The target is a PTS sugar transporter from Streptomyces, possibly just one domain of it.

Target sequence: MPDPEENAPDIDGIIKGLGGPENVQDSSTHNHDLLVVVRDVSLVDEGALKAAGAAKVSRHSETSSFKIAIGPDVDAVVWAIES

Starting minibinder sequence: SVSLADALREFDRFSAEILRDLRARLEALGIPDVDGAIAQFRAFLEKQRTRLIENFPSDEDDYREKMQHLKDKVRRQQDFPIRQLAAAAAAAAN

Predicted complex (target, then binder):
Amino acid sequence: MPDPEENAPDIDGIIKGLGGPENVQDSSTHNHDLLVVVRDVSLVDEGALKAAGAAKVSRHSETSSFKIAIGPDVDAVVWAIES
Amino acid sequence: SVSLADALREFDRFSAEILRDLRARLEALGIPDVDGAIAQFRAFLEKQRTRLIENFPSDEDDYREKMQHLKDKVRRQQDFPIRQLAAAAAAAAN
């Protein structure tokens, strides 16, 4: 069985792609997806997120909310953002 | 409606319960630096408390859902350190 953690995220890269920790108003998880609300959408760099290990980046229509497919290490990302 | 002071009391009671449970679980696993692990999780809880203050819901109906979401987030994150530390303890026991 392929190891989903073979794509273990570059946590610092994810945070940078979100515009830095100050740009994150809230972060949480659903299954293996990172759910974030950001202050300034223009600071979110989807290419950087994908380069850092995000499989998919989805923005809720016209909101500042994103769903980012990370995988089983998603809790480590929230931990890094929130601590 | 719920005041910020009431919200913080609710969160602080929840946090105390979470920290007691985490300490008990870490002690049961034989983790050598339980105090260090607790200190790290307390820092996580303090950041959540700060965000509750900064983003306190103006809508009373919204408060209940956001507080439950916050509690669920904390419970999920509590499990993450336990999984990491248990795996490390198992590896060290070879």

Every structure and outcome here is a computed prediction, with no binding measurement behind it.

What happens when the binder takes Phe44Lys, Arg76Lys, Phe80Trp and Arg83Ser? Phe44 lies against target Trp79 and Glu82, and Phe80 against target Asp75, Ala76 and Trp79. Both arginines form salt bridges with target Asp75, and Arg76 also hydrogen-bonds to target Thr29 and the Asn31 backbone.

Result: A large predicted loss against the starting design, which remains the template, the best design so far. The variant cannot be placed reliably on the target. Putting a charge beside the tryptophan while disturbing both partners of Asp75 may be too much at once.

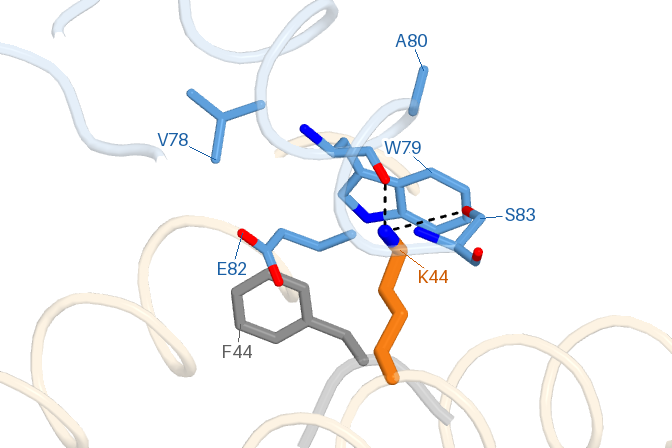
Phe44Lys near target Trp79, Glu82 and Ser83, with the old side chain gray, the new one orange and target residues blue. Each close-up shows one of several predicted models, with close polar atoms joined by dashes; some don't hold up in repeat predictions, and the text doesn't count them.

How does the binder fare with Phe41His, Arg51Gln, Lys73Arg and Phe80Met? Both phenylalanines touch target Trp79. Arg51 pairs with target Glu82 and hydrogen-bonds to the target's Val24 backbone. Lys73 bridges target Asp26 and Glu82 and hydrogen-bonds to the target's Ser27 backbone.

Result: This variant scores far below the template, with no dependable binding position. Arginine keeps the charge at 73 but changes its shape, and the tryptophan's nonpolar cover changes too, so the cause stays open.

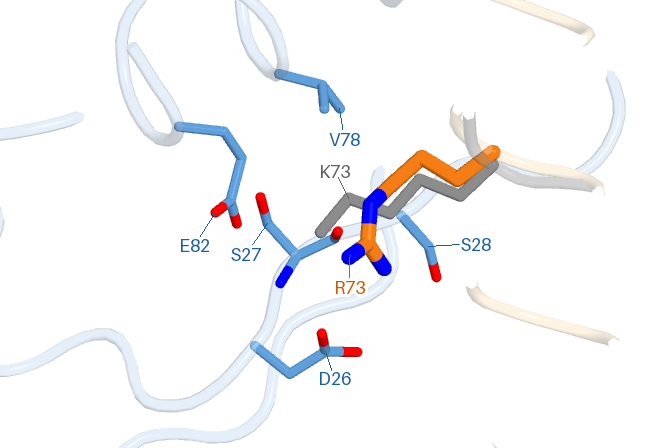
Lys73Arg laid onto the template's pose, near target Asp26, Ser27 and Glu82.

What about Gln40Met with Lys73Phe? Binder Gln40 only grazes target Trp79, while Lys73 sits between the target's acidic Asp26 and Glu82.

Result: The pair is predicted to impair binding severely, and no clear complex emerges. Lys73Phe is the likelier cause, since a phenyl ring can neither balance the carboxylates nor donate a hydrogen bond.

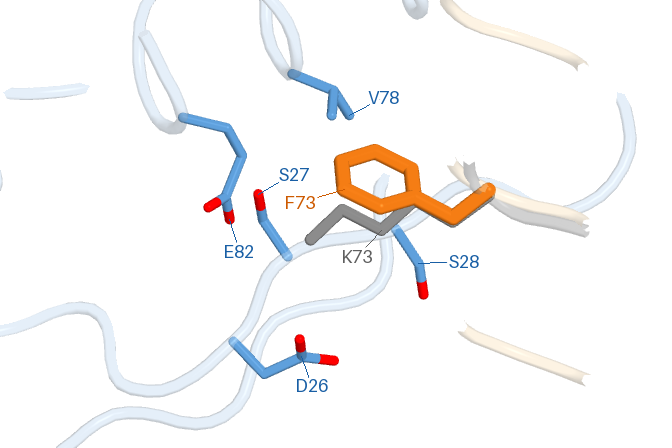
Lys73Phe laid onto the template's pose, near target Asp26, Ser27 and Glu82.

What do Gln48Tyr and Arg76Ile do? Gln48, on the binder's second helix, hydrogen-bonds to target Glu82. Arg76, on the third, links target Thr29 and Asn31 to Asp75.

Result: They are expected to hurt badly, leaving the binder's placement uncertain. Isoleucine has none of arginine's reach, charge or hydrogen-bond donors, though the bulky tyrosine may contribute.

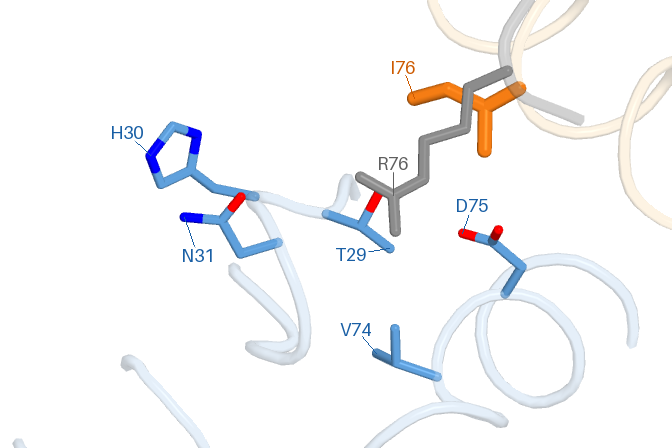
Arg76Ile near target Thr29, Asn31 and Asp75.

How do Gln40Ala and Arg51Tyr compare? Binder Gln40 is at the fringe of target Trp79, and Arg51 holds target Glu82 and the Val24 backbone.

Result: The pair is predicted to be harmless, scoring about level with the template, which stays. Ala40 settles against target Trp79, and Tyr51 against target Asp26. These contacts may offset the missing salt bridge, which appears dispensable here.

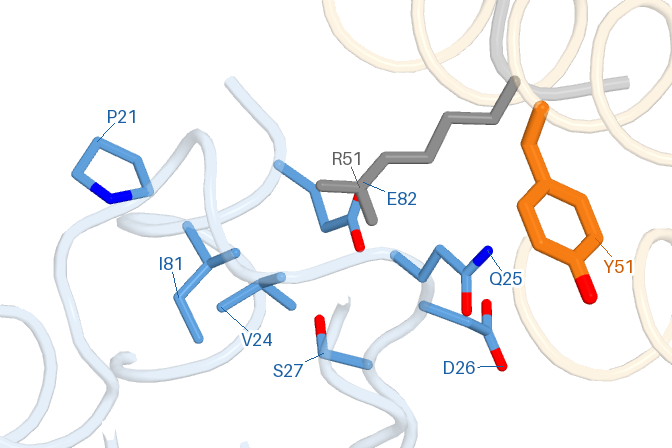
Arg51Tyr near target Val24, Asp26 and Glu82.

What comes of Pro57Thr and Asp72Arg? Pro57 is in a binder loop and Asp72 in the third helix, and neither keeps steady contact with the target.

Result: A predicted gain, and this variant becomes the template. The new residues make no steady contact either, but binder His69 gains a hydrogen bond to target Asp26. Replacing a negative charge with a positive one may suit this acidic target, although the contacts do not settle which substitution matters.

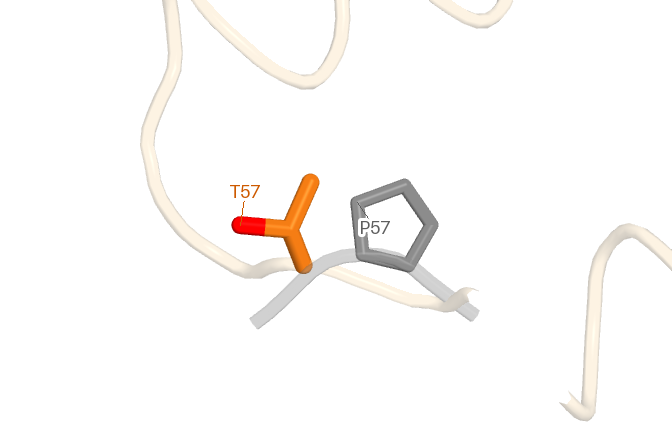
Pro57Thr, with no target residue close enough to be drawn.

What is the effect of Phe41Leu and Phe44Leu? Both binder rings rest on target Trp79, and Phe44 also touches target Glu82.

Result: The leucines score below the template. They keep the same partners, and binder Gln40 and Gln77 now lean on target Trp79 too. A smaller, branched side chain probably covers the flat indole less well than an aromatic ring does.

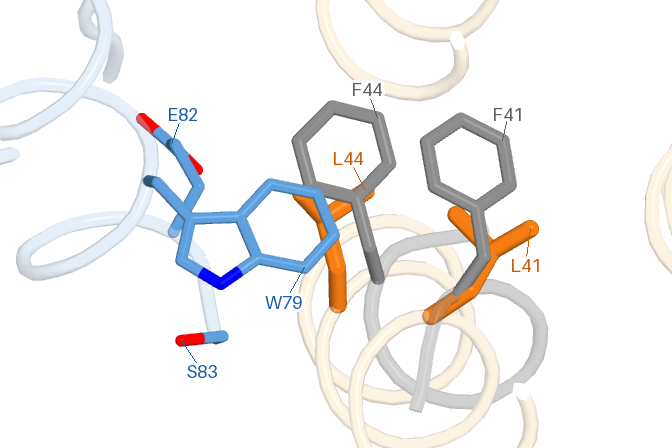
Phe41Leu and Phe44Leu near target Trp79, Glu82 and Ser83.

Where do Lys73Gly and Phe80Thr lead? Binder Lys73 ties target Asp26 to Glu82 and touches Ser27 and Ser28. Phe80 covers Asp75, Ala76 and Trp79 on the target helix.

Result: To a large predicted loss, without a trustworthy pose. Both substitutions strip away a sizeable interface side chain, and glycine and threonine are also poorer helix formers, so contacts and fold could both suffer.

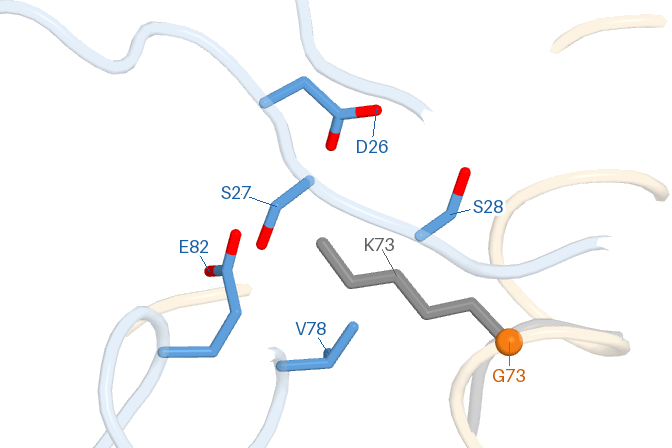
Lys73Gly laid onto the template's pose, near target Asp26, Ser28 and Glu82.

What follows from Phe44Ile, Arg51Glu, Glu54Leu and Phe80Met? The binder's phenylalanines flank target Trp79. Arg51 pairs with target Glu82 and bonds to the target backbone at Val24 and Gln25, while Glu54 brushes target Arg39.

Result: The set is expected to hurt greatly, and the binder finds no reliable position. Glu51 would bring a negative charge close to target Asp26 and Glu82. That repulsion is a plausible cause, as is the removal of the aromatic rings.

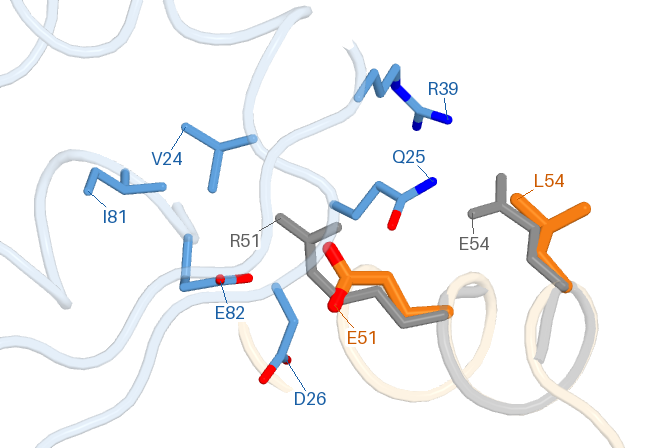
Arg51Glu and Glu54Leu laid onto the template's pose, near target Asp26, Arg39 and Glu82.

What if Arg51Tyr is paired with Phe44Ser? Binder Phe44 lies over target Trp79 and Glu82, and Arg51 reaches target Val24, Gln25 and Glu82.

Result: This variant falls far below the template in the predictions. Ser44 hydrogen-bonds to the target's Glu82 backbone but gives up Trp79, and Tyr51 again rests on target Asp26. Binder Gln40 moves against the tryptophan, while Gln77 loses a hydrogen bond to target Asp75. Since Tyr51 is tolerated on the earlier template alongside Ala40, suspicion falls on the loss of the Phe44 ring.

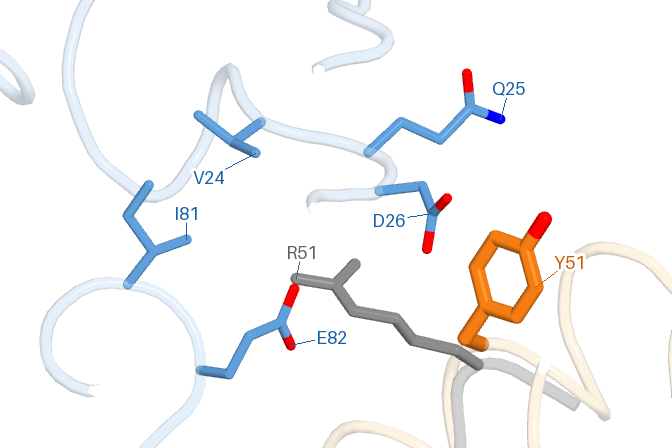
Arg51Tyr near target Gln25, Asp26 and Glu82.

How does the binder respond to Gln40Leu, Phe44Tyr, Arg76Tyr and Gln77Val? Gln40 skims target Trp79 and Phe44 presses on it. Arg76 binds target Thr29, Asn31 and Asp75, while Gln77 hydrogen-bonds to target Asp75 and touches Val78.

Result: The combination is predicted to be very harmful, and its docking is unresolved. Target Asp75 would lose both a salt bridge and the glutamine's hydrogen bonding, which may explain it, though no substitution is isolated.

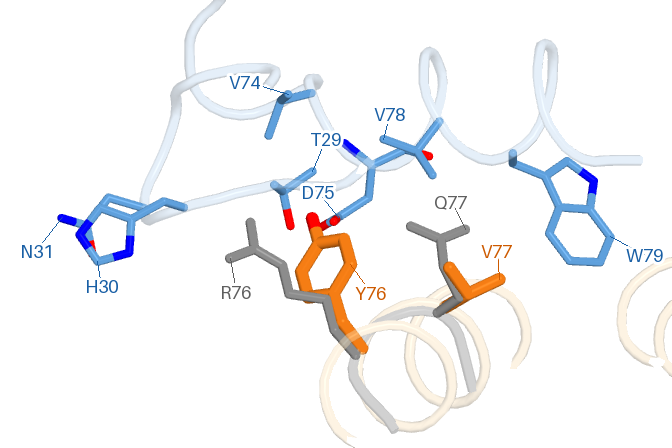
Arg76Tyr and Gln77Val laid onto the template's pose, near target Thr29, Asp75 and Val78.

What do Gln40Glu, Gln77Met, Gln84Lys and Ala89Lys bring? Binder Gln40 is marginal to target Trp79, and Gln77 hydrogen-bonds to target Asp75 beside Val78. Gln84 and Ala89 have no lasting target contact.

Result: They are predicted to improve binding, and all four pass into the new template. Met77 gives up the hydrogen bonds and lies along target Asp75, Val78 and Trp79. Glu40 and Lys84 only graze the tryptophan, and Lys89 stays clear of the target. A flexible nonpolar chain seems to suit the Val78 and Trp79 surface, though the added lysines may also help near an acidic target.

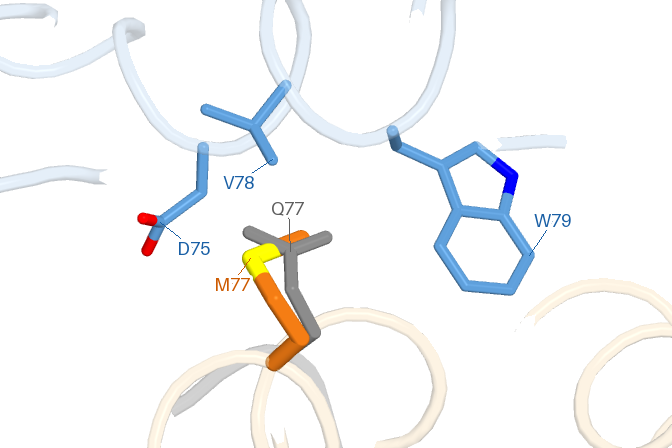
Gln77Met near target Asp75, Val78 and Trp79.

What changes with Asp6Glu, Glu40Gln, Lys47Ile and His69Arg? Binder Asp6 is off the interface and Glu40 at its edge. Lys47 hydrogen-bonds to the target's Ile81 backbone and touches Glu82, and His69 hydrogen-bonds to target Asp26.

Result: A predicted loss. Ile47 touches target Glu82 and Ser83 but cannot make the backbone bond, and Arg69 finds no steady partner. Positions 6 and 40 keep their roles. Binder Arg51 gains a salt bridge to target Asp26, which apparently does not make up for the lost hydrogen bonds.

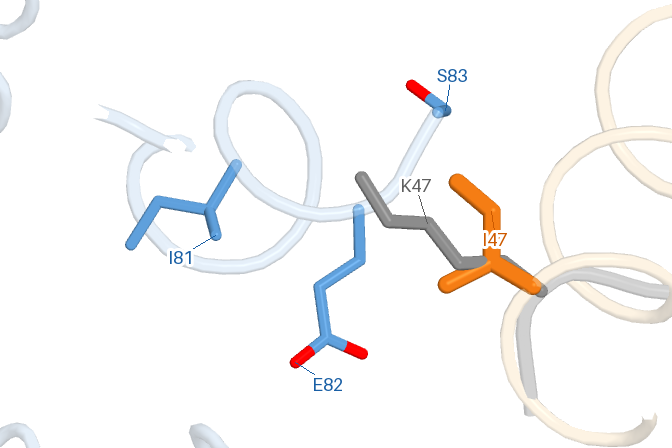
Lys47Ile near target Ile81, Glu82 and Ser83.

How do Glu46Ala, Lys47Asn, His69Asn and Met77Gln fare? Binder Glu46 has no steady partner, Lys47 bonds to target Ile81, and His69 to target Asp26. Met77 spans target Asp75, Val78 and Trp79.

Result: The variant scores far below the template. Asn47 bonds to the target's Glu82 backbone instead, while Ala46 and Asn69 make no steady contact. Gln77 recovers its hydrogen bonds to target Asp75 but leaves Trp79. This fits a preference for methionine at 77, although the changes at 47 and 69 could matter as much.

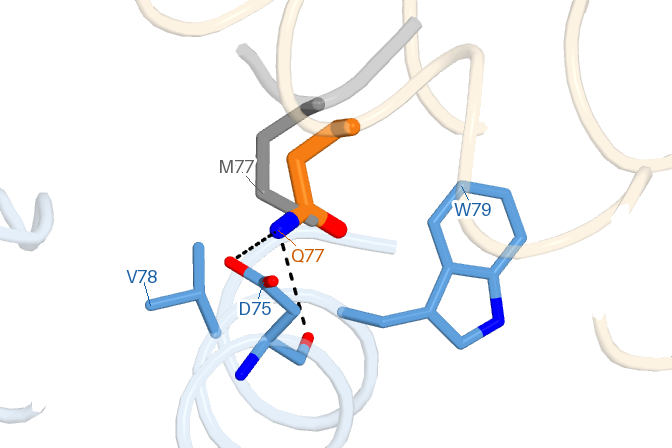
Met77Gln near target Asp75, Val78 and Trp79.

What happens with Gln78Met and Pro81His? Both positions lie in the binder's third helix, and neither residue touches the target consistently.

Result: The pair is expected to help, and it joins the template. His81 rests against target Trp79, and binder His69 gains a hydrogen bond to target Ser28, while Met78 makes no steady contact. Histidine offers the tryptophan another ring, and removing a proline may regularize the helix, but the two substitutions are not tested apart.

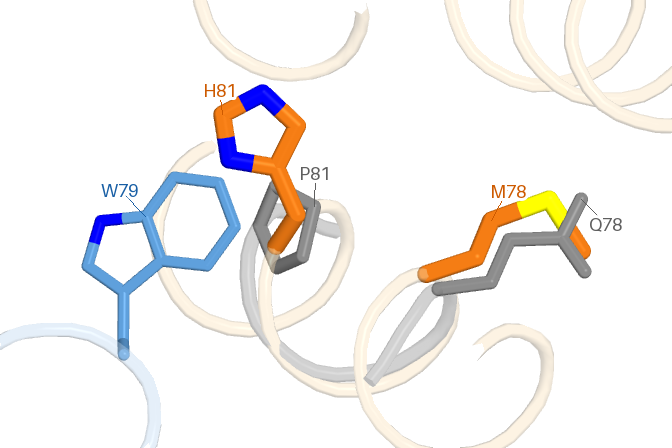
Pro81His and Gln78Met, with target Trp79.

What is the effect of Glu40His, Lys47Arg, Gln48Thr and Arg51Trp? Binder Glu40 skims target Trp79, and Lys47 bonds to the target's Ile81 backbone. Gln48 and Arg51 both engage target Glu82, with Arg51 also reaching Val24, Gln25 and Asp26.

Result: The set is predicted to impair binding. His40 meets target Trp79, Arg47 bonds to the target backbone at Ile81 and Glu82, and Trp51 keeps target Gln25 and Asp26. However, Thr48 and Trp51 both let go of Glu82. Binder Glu54 also loses its salt bridge to target Arg39, and His69 its bond to target Ser28. Together these polar losses probably outweigh the additions.

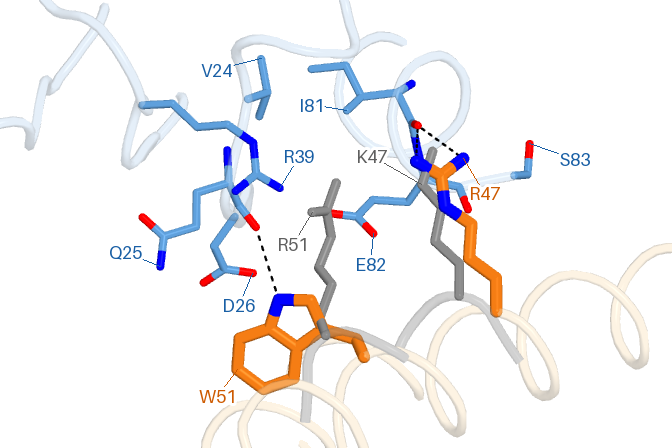
Arg51Trp and Lys47Arg near target Gln25, Asp26, Ile81 and Glu82.

What about Glu40Phe, Lys47Arg, Gln48Glu and Arg51Phe? Binder Glu40 borders target Trp79, while Lys47, Gln48 and Arg51 cluster around target Glu82.

Result: A large predicted loss, with no convincing complex. Glu48 would put a carboxylate where an amide bonds to target Glu82, just as Phe51 removes a neighboring positive charge. Repulsion is a likely contributor.

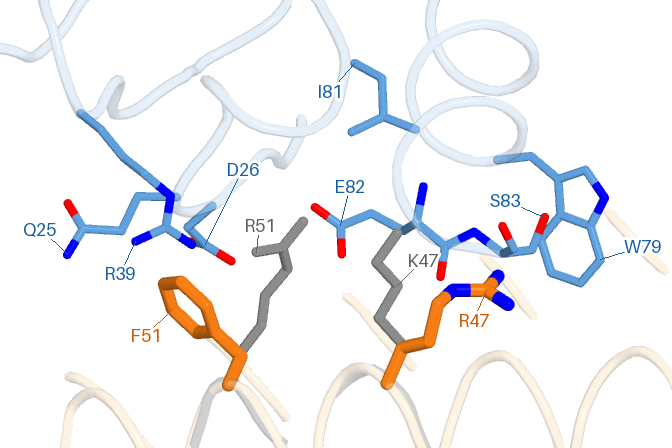
Arg51Phe and Lys47Arg laid onto the template's pose, near target Asp26, Ile81 and Glu82.

What do Arg51Gln and Phe80Tyr do? Binder Arg51 links target Val24, Gln25 and Asp26 to Glu82, and Phe80 sits on target Asp75, Ala76 and Trp79.

Result: They are expected to hurt badly, and the binder is modelled in a different pose. Gln51 now hydrogen-bonds to target Asp75, and Tyr80 touches target Ile11 and Ala80. The added hydroxyl may fit poorly in the original site, or the lost arginine may loosen it.

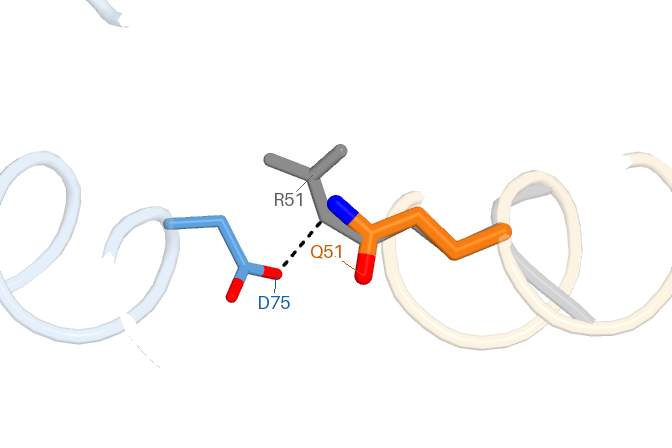
Arg51Gln near target Asp75, with the old binder laid onto the new pose.

How do Phe41Met and Phe80Met compare with the template? Both binder rings contact target Trp79, and Phe80 also reaches target Asp75 and Ala76.

Result: The variant scores far below it. Both methionines still touch target Trp79, and Met80 keeps Asp75 but loses Ala76. As with the leucines, being nonpolar seems insufficient, and the broad, rigid rings probably give the closer fit.

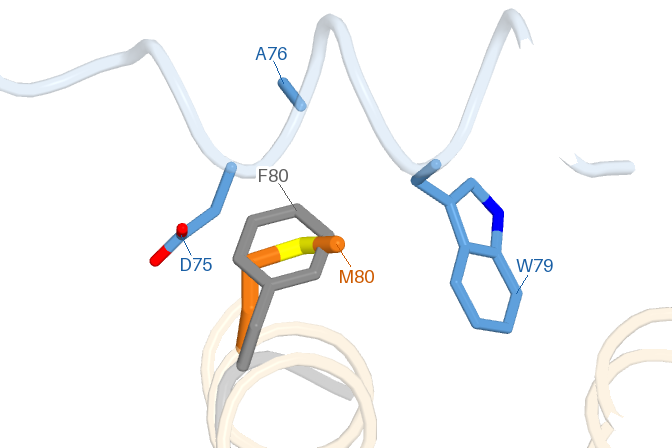
Phe80Met near target Asp75, Ala76 and Trp79.

The best design overall is the template carrying Gln40Glu, Pro57Thr, Asp72Arg, Gln77Met, Gln78Met, Pro81His, Gln84Lys and Ala89Lys. It scores far above the starting design, and its interface is predicted with confidence.

Final sequence: SVSLADALREFDRFSAEILRDLRARLEALGIPDVDGAIAEFRAFLEKQRTRLIENFTSDEDDYREKMQHLKRKVRRMMDFHIRKLAAAKAAAAN

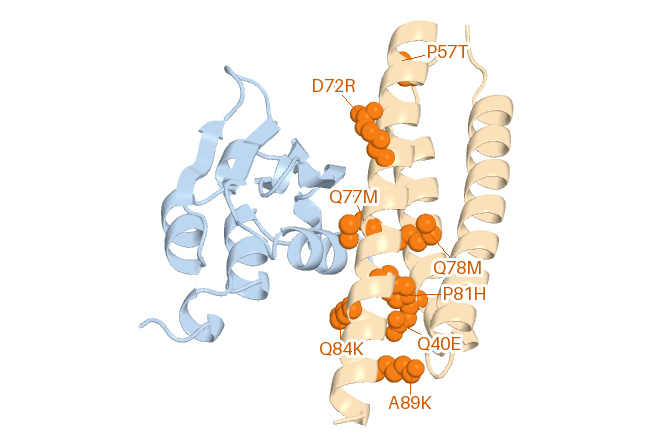
The final complex, with the target pale blue, the binder pale orange and side chains that differ from the start as orange spheres.

The predictions favor a binder that surrounds target Trp79 with rings and nonpolar surface. That means phenylalanine at binder positions 41, 44 and 80, joined in the best design by Met77 and His81.

Around that patch, they favor positive charges and hydrogen-bond donors. Binder Lys73 bridges target Asp26 and Glu82, while Arg76 and Arg83 pair with target Asp75. Gln48 bonds to target Glu82, Lys47 to the target's Ile81 backbone and His69 to target Ser28. Arg51 also pairs with Glu82, though tyrosine is tolerated there in one setting. At the rim, binder Glu54 meets target Arg39 and Asn55 bonds to target Gln25.

The predictions disfavor replacing the phenylalanines with smaller or more flexible side chains, giving up Lys73 or Arg76, and placing acids at 48 or 51 beside target Glu82. Because substitutions always come in groups here, these preferences rest on patterns across variants. Every predicted gain leaves the aromatic core and its salt bridges in place and changes residues beside or beyond them.